An isoleucine on a loop of signal peptidase I from Prochlorococcus offered the starting nanobody a hydrophobic foothold amid polar and charged neighbours. All structures and binding outcomes described here were computed by a model, and none was measured experimentally.

Target sequence: MFKSFFDFILFFLGLRKTAIISGESMFPYLKEGDIVFFKKYKKNKSILKNRQIVIFNHPFKNKNLIKRINSVNQNNIEVIGDNIEFSEDSNKFGLINNEKIIGIVTSKLIIPKLKNFLIQKNRSTSLNPK

Starting nanobody: QVQLQESGGGLVQPGGSLRLSCAASGFTIGDRHMYWVRQAPEKGLEWVSTIMDGDGETYYKDSVKGRFTVSRDNAKNTLYLQMNSLKPEDAAQYYCATKQPRHGGELYRGQGTQVTVSS

This is the structural model for those sequences.
């Protein structure tokens, strides 16, 4: 509750971005159409931890993905989807170089009235192709 | 070394209740997302419920929401599924599960426990 409200305030201060979830790789935590708040990843300033959710460039395709960090190495991360069903994870495309990371998810939007406002602000990024 | 052992299945009448248990070893149950899945004869695995690592937020398949409750006891390293108001369509082999990233992120599960609902 408080994380989403706090992130909404930080969004107005320009310290958070939003993304609209597409696909099912993070089901049941994230569903199609959900909105997440994230902070931009800054090399050498952002700290990566296990179990954080990250948005990153697919290493081989021109698209962005959202996955959970399973392990953190010095210069790369291993990622995995929350959904029990098959998804494209590090087993399919290997470890993700930290330079591919776009952002670190901080909360999901839980206040439905704010959803339309955030969509209109046009700060969302398409995520998780099927 | 990771092991999951389900128990508590049985035969119940429609409307009855069962409590399934899943004893885990080789890892701390609160450190991973844990899943309940089920499989009816000649069907694939069906997701039933998830309890998240950390704070333990719970999620349910729509058809069981309000009837089933997932929980865990970290001191006993055990996952539970309380099943109330059971229906014939709930009859299945029930498994507790977790993902193993080192094995391609595939679902690791125990042997399962059978739930039968006679009408």
């Amino acid at each position: 509750m408080f994380k989403s409200f706090f992130d909404f305030i930080l969004f107005f201060l320009g310290l958070r971005k939003t993304a609209i979830i597409s696909g099912e790789s993070m089901f049941p935590y994230l569903k199609e159409g959900d909105i997440v708040f994230f902070k931009k990843y800054k090399k050498n300033k952002s700290i990566l931890k296990n179990r954080q959710i990250v948005i990153f460039n697919h290493p081989f395709k021109n698209k962005n993905l959202i996955k959970r960090i399973n392990s953190v190495n010095q210069n790369n991360i291993e990622v995995i989807g929350d959904n029990i069903e098959f998804s494209e994870d590090s087993n399919k495309f290997g470890l993700i170089n930290n330079e591919k990371i776009i952002g670190i998810v901080t909360s999901k939007l839980i206040i439905p009235k704010l959803k339309n406002f955030l969509i209109q602000k046009n700060r969302s990024t398409s995520l998780n192709p099927k | 070394q990771v092991q999951l052992q389900e128990s508590g299945g049985g035969l119940v009448q429609p409307g009855g209740s069962l409590r399934l248990s899943c004893a885990a070893s080789g890892f701390t149950i609160g450190d991973r997302h844990m899943y309940w899945v089920r499989q009816a004869p000649e069907k694939g695995l069906e997701w039933v419920s998830t309890i998240m690592d950390g704070d333990g937020e719970t999620y349910y398949k729509d058809s069981v929401k309000g009837r089933f409750t997932v929980s865990r006891d970290n001191a006993k390293n055990t996952l539970y599924l309380q099943m109330n108001s059971l229906k014939p369509e709930d009859a299945a082999q029930y498994y507790c599960a977790t993902k193993q990233p080192r094995h391609g992120g595939e679902l690791y599960r125990g042997q399962g426990t059978q739930v039968t609902v006679s009408s």

With residues numbered sequentially along each chain, rather than by an antibody scheme, that isoleucine was target Ile84, and binder Tyr35, Trp47 and Leu107 gathered around it. Binder Trp47, Thr50, Met52 and Tyr59 covered the target's Phe27–Pro28–Tyr29 loop, while CDR3 lay against target Ile80.

## Trial 1: Two charges in CDR3

Gly105Asp + Glu106Lys left predicted affinity about the same. Gly105 had grazed target Ile80, whereas Asp105 lay against target Ser87 and Asp89, where repulsion between carboxylates may have offset the added contact. Neither residue at 106 engaged the target steadily. The starting design remained the parent sequence.

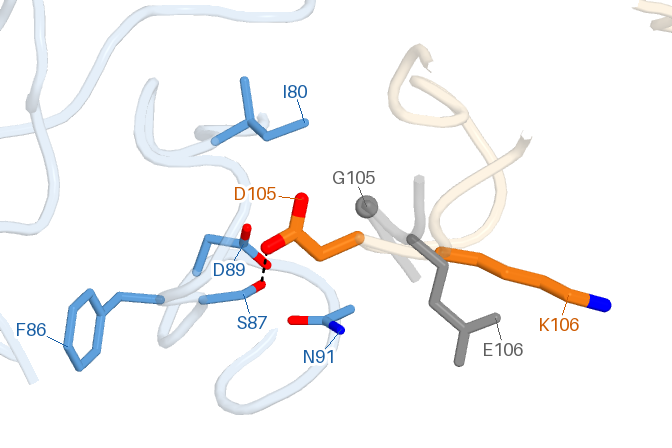
Gly105Asp + Glu106Lys, with old side chains in gray, new ones in orange, and target residues including Ile80, Ser87 and Asp89 in blue. These views use one predicted model apiece and draw its polar contacts as dashes; the discussion ignores those that don't recur across predictions.

## Trial 2: Positions 101 and 105

Predicted affinity was higher with Pro101Leu + Gly105Asp, which became the parent sequence. In CDR3, Pro101 had rested on target Ile80; leucine kept that contact and also reached target Asn70, Glu78 and Asn91. Asp105 now met target Phe86 and Asn91. The longer, flexible leucine plausibly covered the target's strands better, although neither mutation was tested alone.

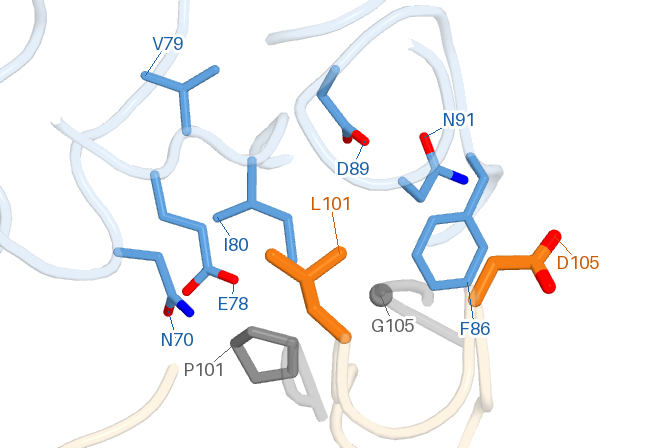
Pro101Leu + Gly105Asp beside target Asn70, Glu78, Ile80, Phe86 and Asn91.

## Trial 3: Charge reversal at 105

Asp105Lys gave much higher predicted affinity and was carried forward. Aspartate had touched target Phe86 and Asn91, yet lysine found no lasting partner, so direct contacts did not explain the gain. A positive charge may have suited the acidic surroundings in this particular pose, which also left binder Glu106 near target Asp89.

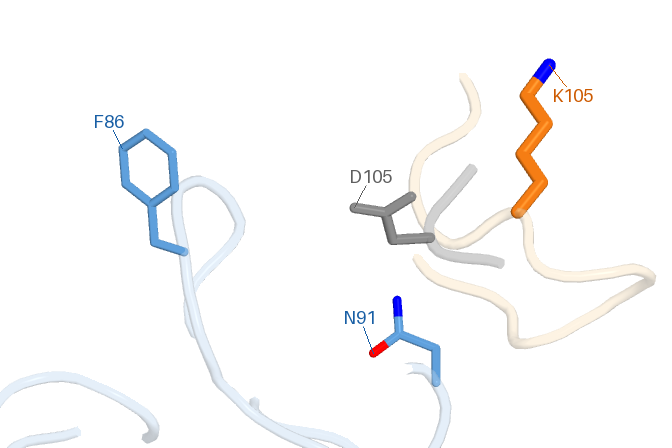
Asp105Lys with target Phe86 and Asn91.

## Trial 4: A ring swap in CDR1

With His33Phe, predicted affinity was lower, and histidine stayed. Both rings lay against target Arg68 and Asp82, but only histidine hydrogen-bonded to them. Phenylalanine has no ring nitrogens, so the result suggested that packing alone was a poor substitute at this charged spot.

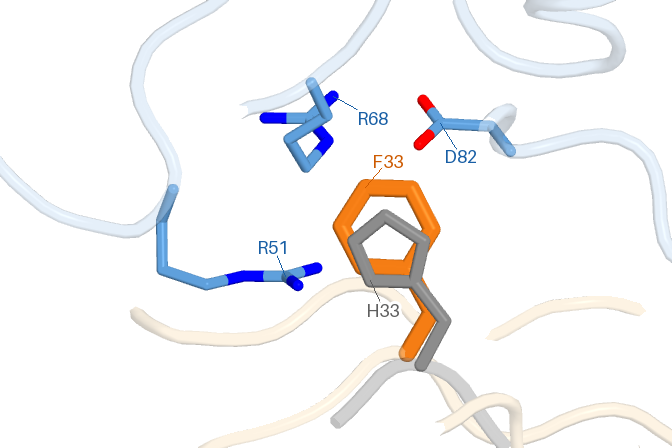
His33Phe beside target Arg51, Arg68 and Asp82.

## Trial 5: A side chain at 104

Gly104His lowered predicted affinity and was dropped. Either residue at this CDR3 position only brushed target Asn91, leaving no explanation in the contacts. Glycine permits backbone angles that other residues resist, and the loop may have relied on that freedom.

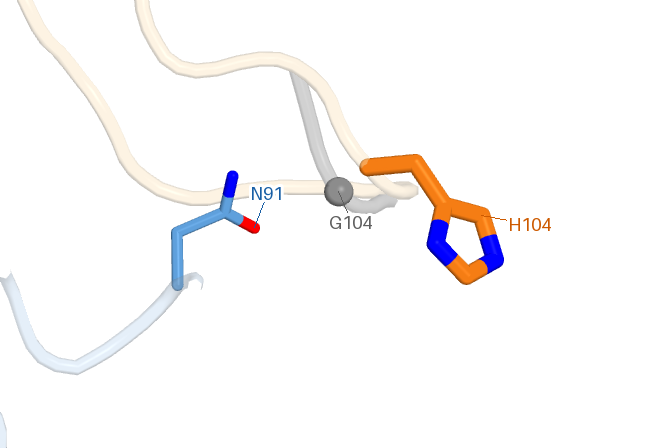
Gly104His near target Asn91.

## Trial 6: Larger residues in CDR3

Leu101Phe + Glu106Arg had lower predicted affinity than the parent sequence. Phe101 kept most of leucine's partners but exchanged target Asn70 for Ser90. Arg106 replaced the like-charge pairing with target Asp89 by a salt bridge, and hydrogen-bonded to the backbone of target Ser87. These attractive contacts did not account for the loss; perhaps the rigid phenyl ring fitted less well than leucine.

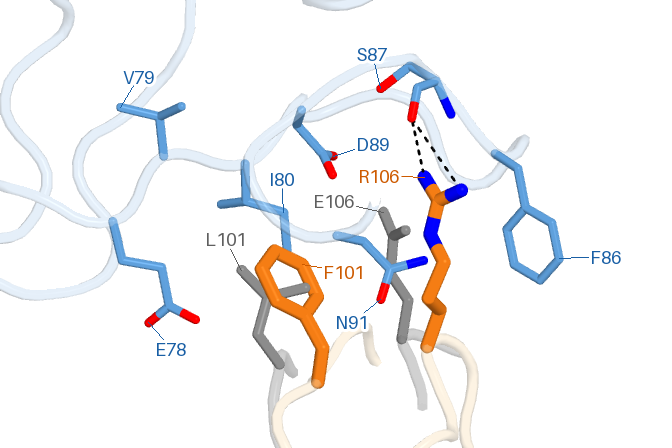
Leu101Phe + Glu106Arg with target Glu78, Ile80, Ser87, Asp89 and Asn91.

## Trial 7: A mutation in each CDR

Predicted affinity was far lower for Tyr35Leu + Tyr59Arg + Lys99Val. In the parent sequence, Tyr35 hydrogen-bonded to the backbone of target Asp82, Tyr59 covered target Pro28 and Tyr29, and Lys99 bonded to the backbone of target Gly81 and Asn83. Leucine and valine side chains cannot make such bonds. The variant could not be placed reliably on the target, however, and the loss could not be assigned to one mutation.

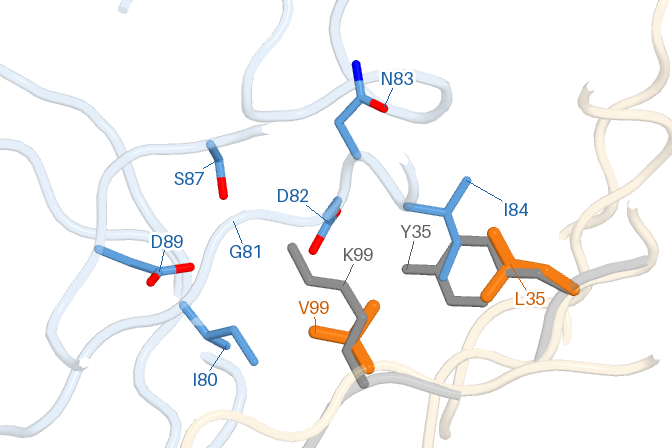
Tyr35Leu + Lys99Val, with the variant laid onto the earlier design's pose, near target Gly81, Asp82, Asn83 and Ile84.

## Trial 8: An amide at 99

Lys99Gln alone made predicted affinity much lower. Glutamine still lay against target Ile80 and Ile84 and bonded to Gly81, but lacked lysine's hydrogen bonds to target Asn83 and Ser87. Binder Leu101 also slipped off target Ile80. Lysine, which was retained, seemed to suit this niche by laying its hydrocarbon stem along the isoleucines while its charged tip bonded to the loop's oxygens.

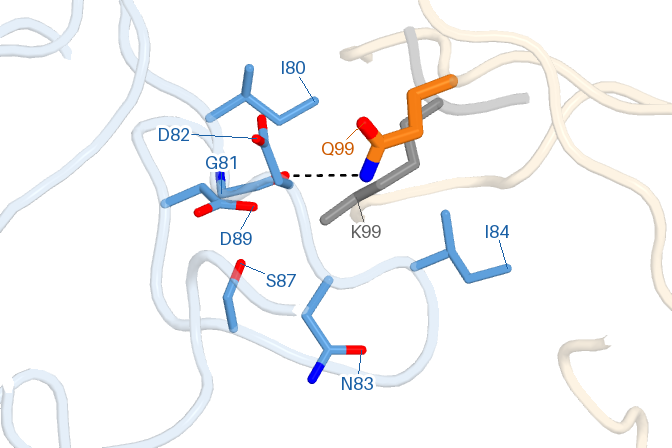
Lys99Gln among target Ile80, Gly81, Asn83, Ile84 and Ser87.

## Trial 9: Tyrosines at 32 and 99

Arg32Tyr + Lys99Tyr came out far lower in predicted affinity, with no dependable binding geometry. Arg32 in CDR1 had hydrogen-bonded to target Asn70 while sitting near the like charge of target Arg51. A bulky ring at 99 probably could not reproduce lysine's bonds, though the mutation at 32 may also have contributed.

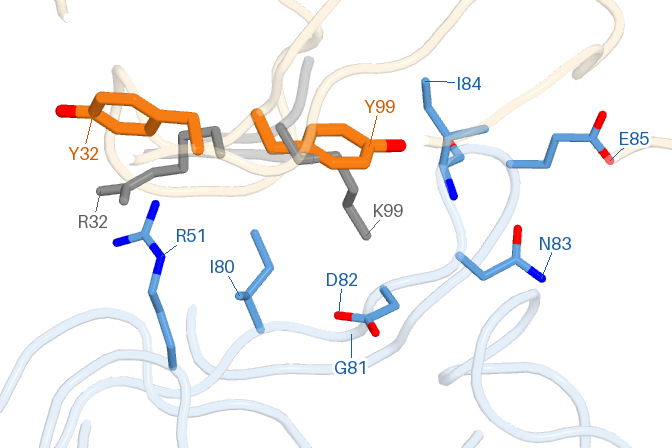
Arg32Tyr + Lys99Tyr with target Arg51, Ile80, Gly81, Asn83 and Ile84.

## Trial 10: Positions 32, 99 and 104

After Arg32Gly + Lys99Asn + Gly104Asp, predicted affinity was much lower, and the modelled complex was too uncertain to interpret. Asparagine was probably too short to reach lysine's partners on the target loop. The mutations also removed the flexible Gly104 and made the binder more negative opposite an acidic surface.

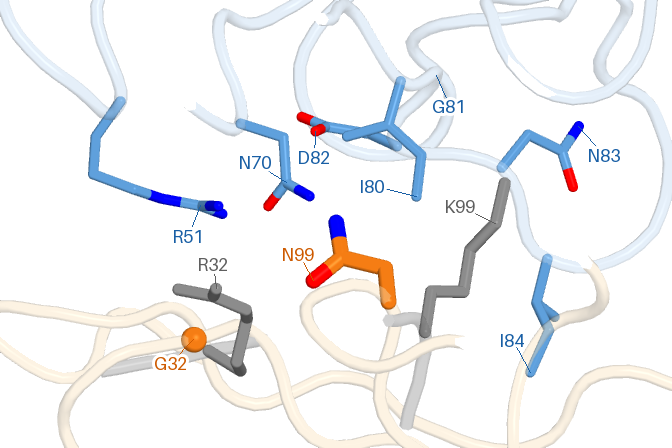
Arg32Gly + Lys99Asn near target Arg51, Asn70, Gly81 and Asn83.

## Trial 11: An aliphatic residue at 59

Tyr59Ile made little difference to predicted affinity, so the parent sequence kept tyrosine. Isoleucine in this CDR2 position held on to target Pro28 but lost Tyr29, while at target Ile84 the binder lost its Trp47 contact and gained one from Ala97. Nonpolar cover for the proline apparently sufficed here.

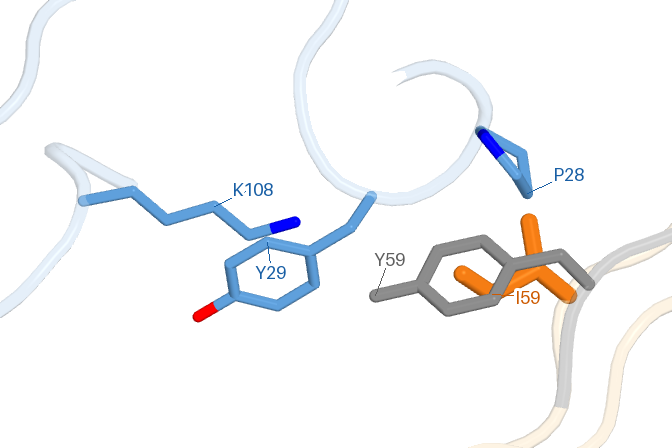
Tyr59Ile beside target Pro28 and Tyr29.

## Trial 12: Positions 99, 101 and 102

Lys99Arg + Leu101Pro + Arg102Gly brought lower predicted affinity and was not kept. Arg99 preserved packing against the target isoleucines but lost the bonds to target Asn83 and Ser87. Pro101 only skimmed the strands, and binder His33 left target Asp82. New hydrogen bonds from the CDR3 backbone to target Asn70 and Glu78, including one from Gly102, may have cushioned these losses.

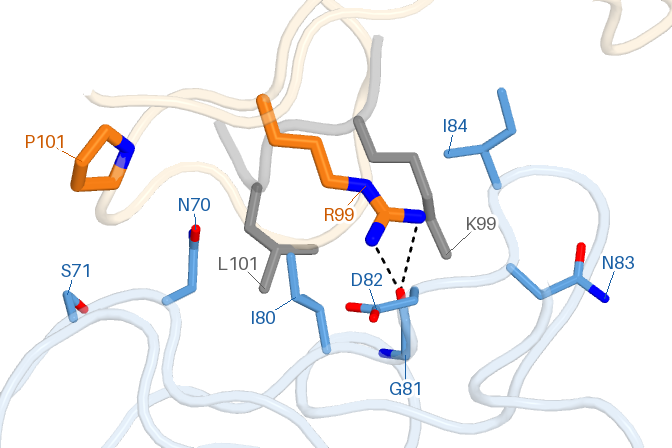
Lys99Arg + Leu101Pro with target Asn70, Ile80, Gly81, Asn83 and Ile84.

## Trial 13: Positions 101 and 106

Predicted affinity fell far below that of the parent sequence with Leu101Pro + Glu106Lys. Proline touched only target Ile80, giving up Asn70, Glu78 and Asn91. Lys106 removed the negative charge near target Asp89 and settled against target Phe86 and Asn91. The shrunken contact at 101 was a plausible cause, consistent with trial 2, but was not isolated.

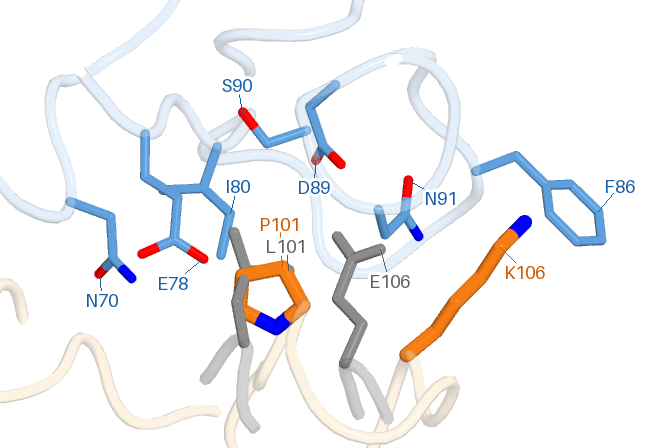
Leu101Pro + Glu106Lys near target Asn70, Glu78, Ile80, Phe86 and Asn91.

## Trial 14: Positions 53, 102 and 105

Asp53Pro + Arg102Tyr + Lys105Asp yielded higher predicted affinity and became the parent sequence. Arg102 and Lys105 had lacked stable partners. Tyr102 now hydrogen-bonded to target Glu78, lay along target Ser90 and Asn91, and bonded to Asn91 through its own backbone. Asp105 met target Phe86, hydrogen-bonded to Asn91 and formed a salt bridge with Lys92. Pro53 surrendered the salt bridge to target Arg51, but binder Asp31 took it over.

Aspartate thus returned to a position where lysine had been strongly favored in trial 3. Its value probably depended on how its neighbours positioned the loop, and the gain belonged to the mutations as a set.

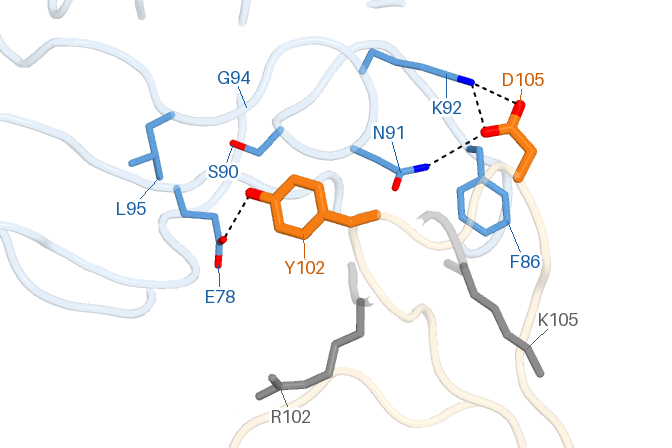
Arg102Tyr + Lys105Asp, with the old binder laid onto the new pose, beside target Glu78, Phe86, Ser90, Asn91 and Lys92.

## Trial 15: Two mutations in CDR2

Gly54Ala + Tyr59Met sent predicted affinity far lower, and no trustworthy placement emerged. Gly54 had lightly touched target Arg51, and Tyr59 had covered target Pro28 and Tyr29. Since isoleucine had been tolerated at 59, strain from losing glycine beside Pro53 was one possibility, but a poor fit of methionine could not be excluded.

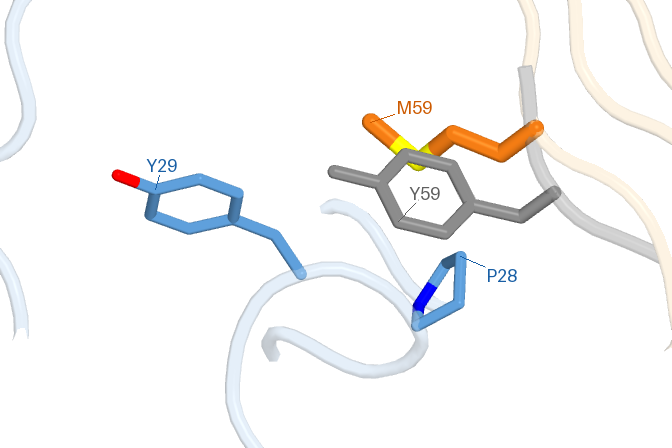
Tyr59Met with target Pro28 and Tyr29.

## The resulting design

The best design came from trial 14 and had far higher predicted affinity than the start, from which it differed by Asp53Pro + Pro101Leu + Arg102Tyr + Gly105Asp.

Final sequence: QVQLQESGGGLVQPGGSLRLSCAASGFTIGDRHMYWVRQAPEKGLEWVSTIMPGDGETYYKDSVKGRFTVSRDNAKNTLYLQMNSLKPEDAAQYYCATKQLYHGDELYRGQGTQVTVSS

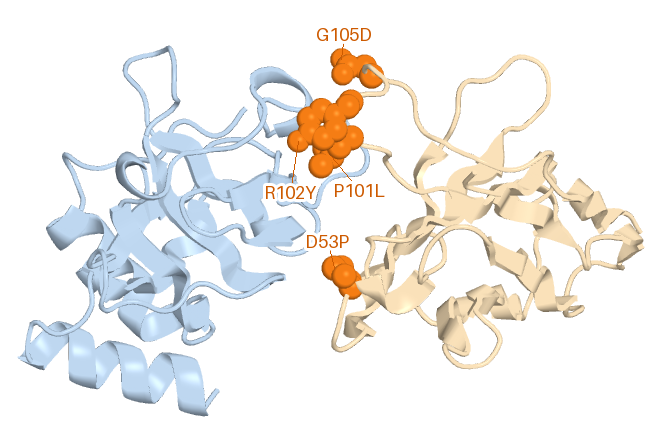
The whole final complex, with the target in pale blue, the binder in pale orange, and side chains differing from the start as orange spheres.

## What the predictions favored

The predictions favored a binder that hydrogen-bonded to the target's Gly81–Asn83 stretch while covering the flanking Ile80 and Ile84. Binder Lys99 was the clearest preference, supported by the polar ring of His33, with Tyr35, Trp47 and Leu107 retained around target Ile84. Leucine suited binder position 101, and either tyrosine or isoleucine at 59 served against target Pro28.

At the target's Ser90–Lys92 helix, the favored combination included a hydrogen-bonding aromatic residue at binder position 102 and aspartate at 105, although the preferred charge at 105 depended on context. The predictions disfavored replacing Lys99, putting a nonpolar ring at 33 or adding bulk at Gly104. Less certainly, because other mutations accompanied them, they also argued against proline or phenylalanine at 101 and the loss of Gly54.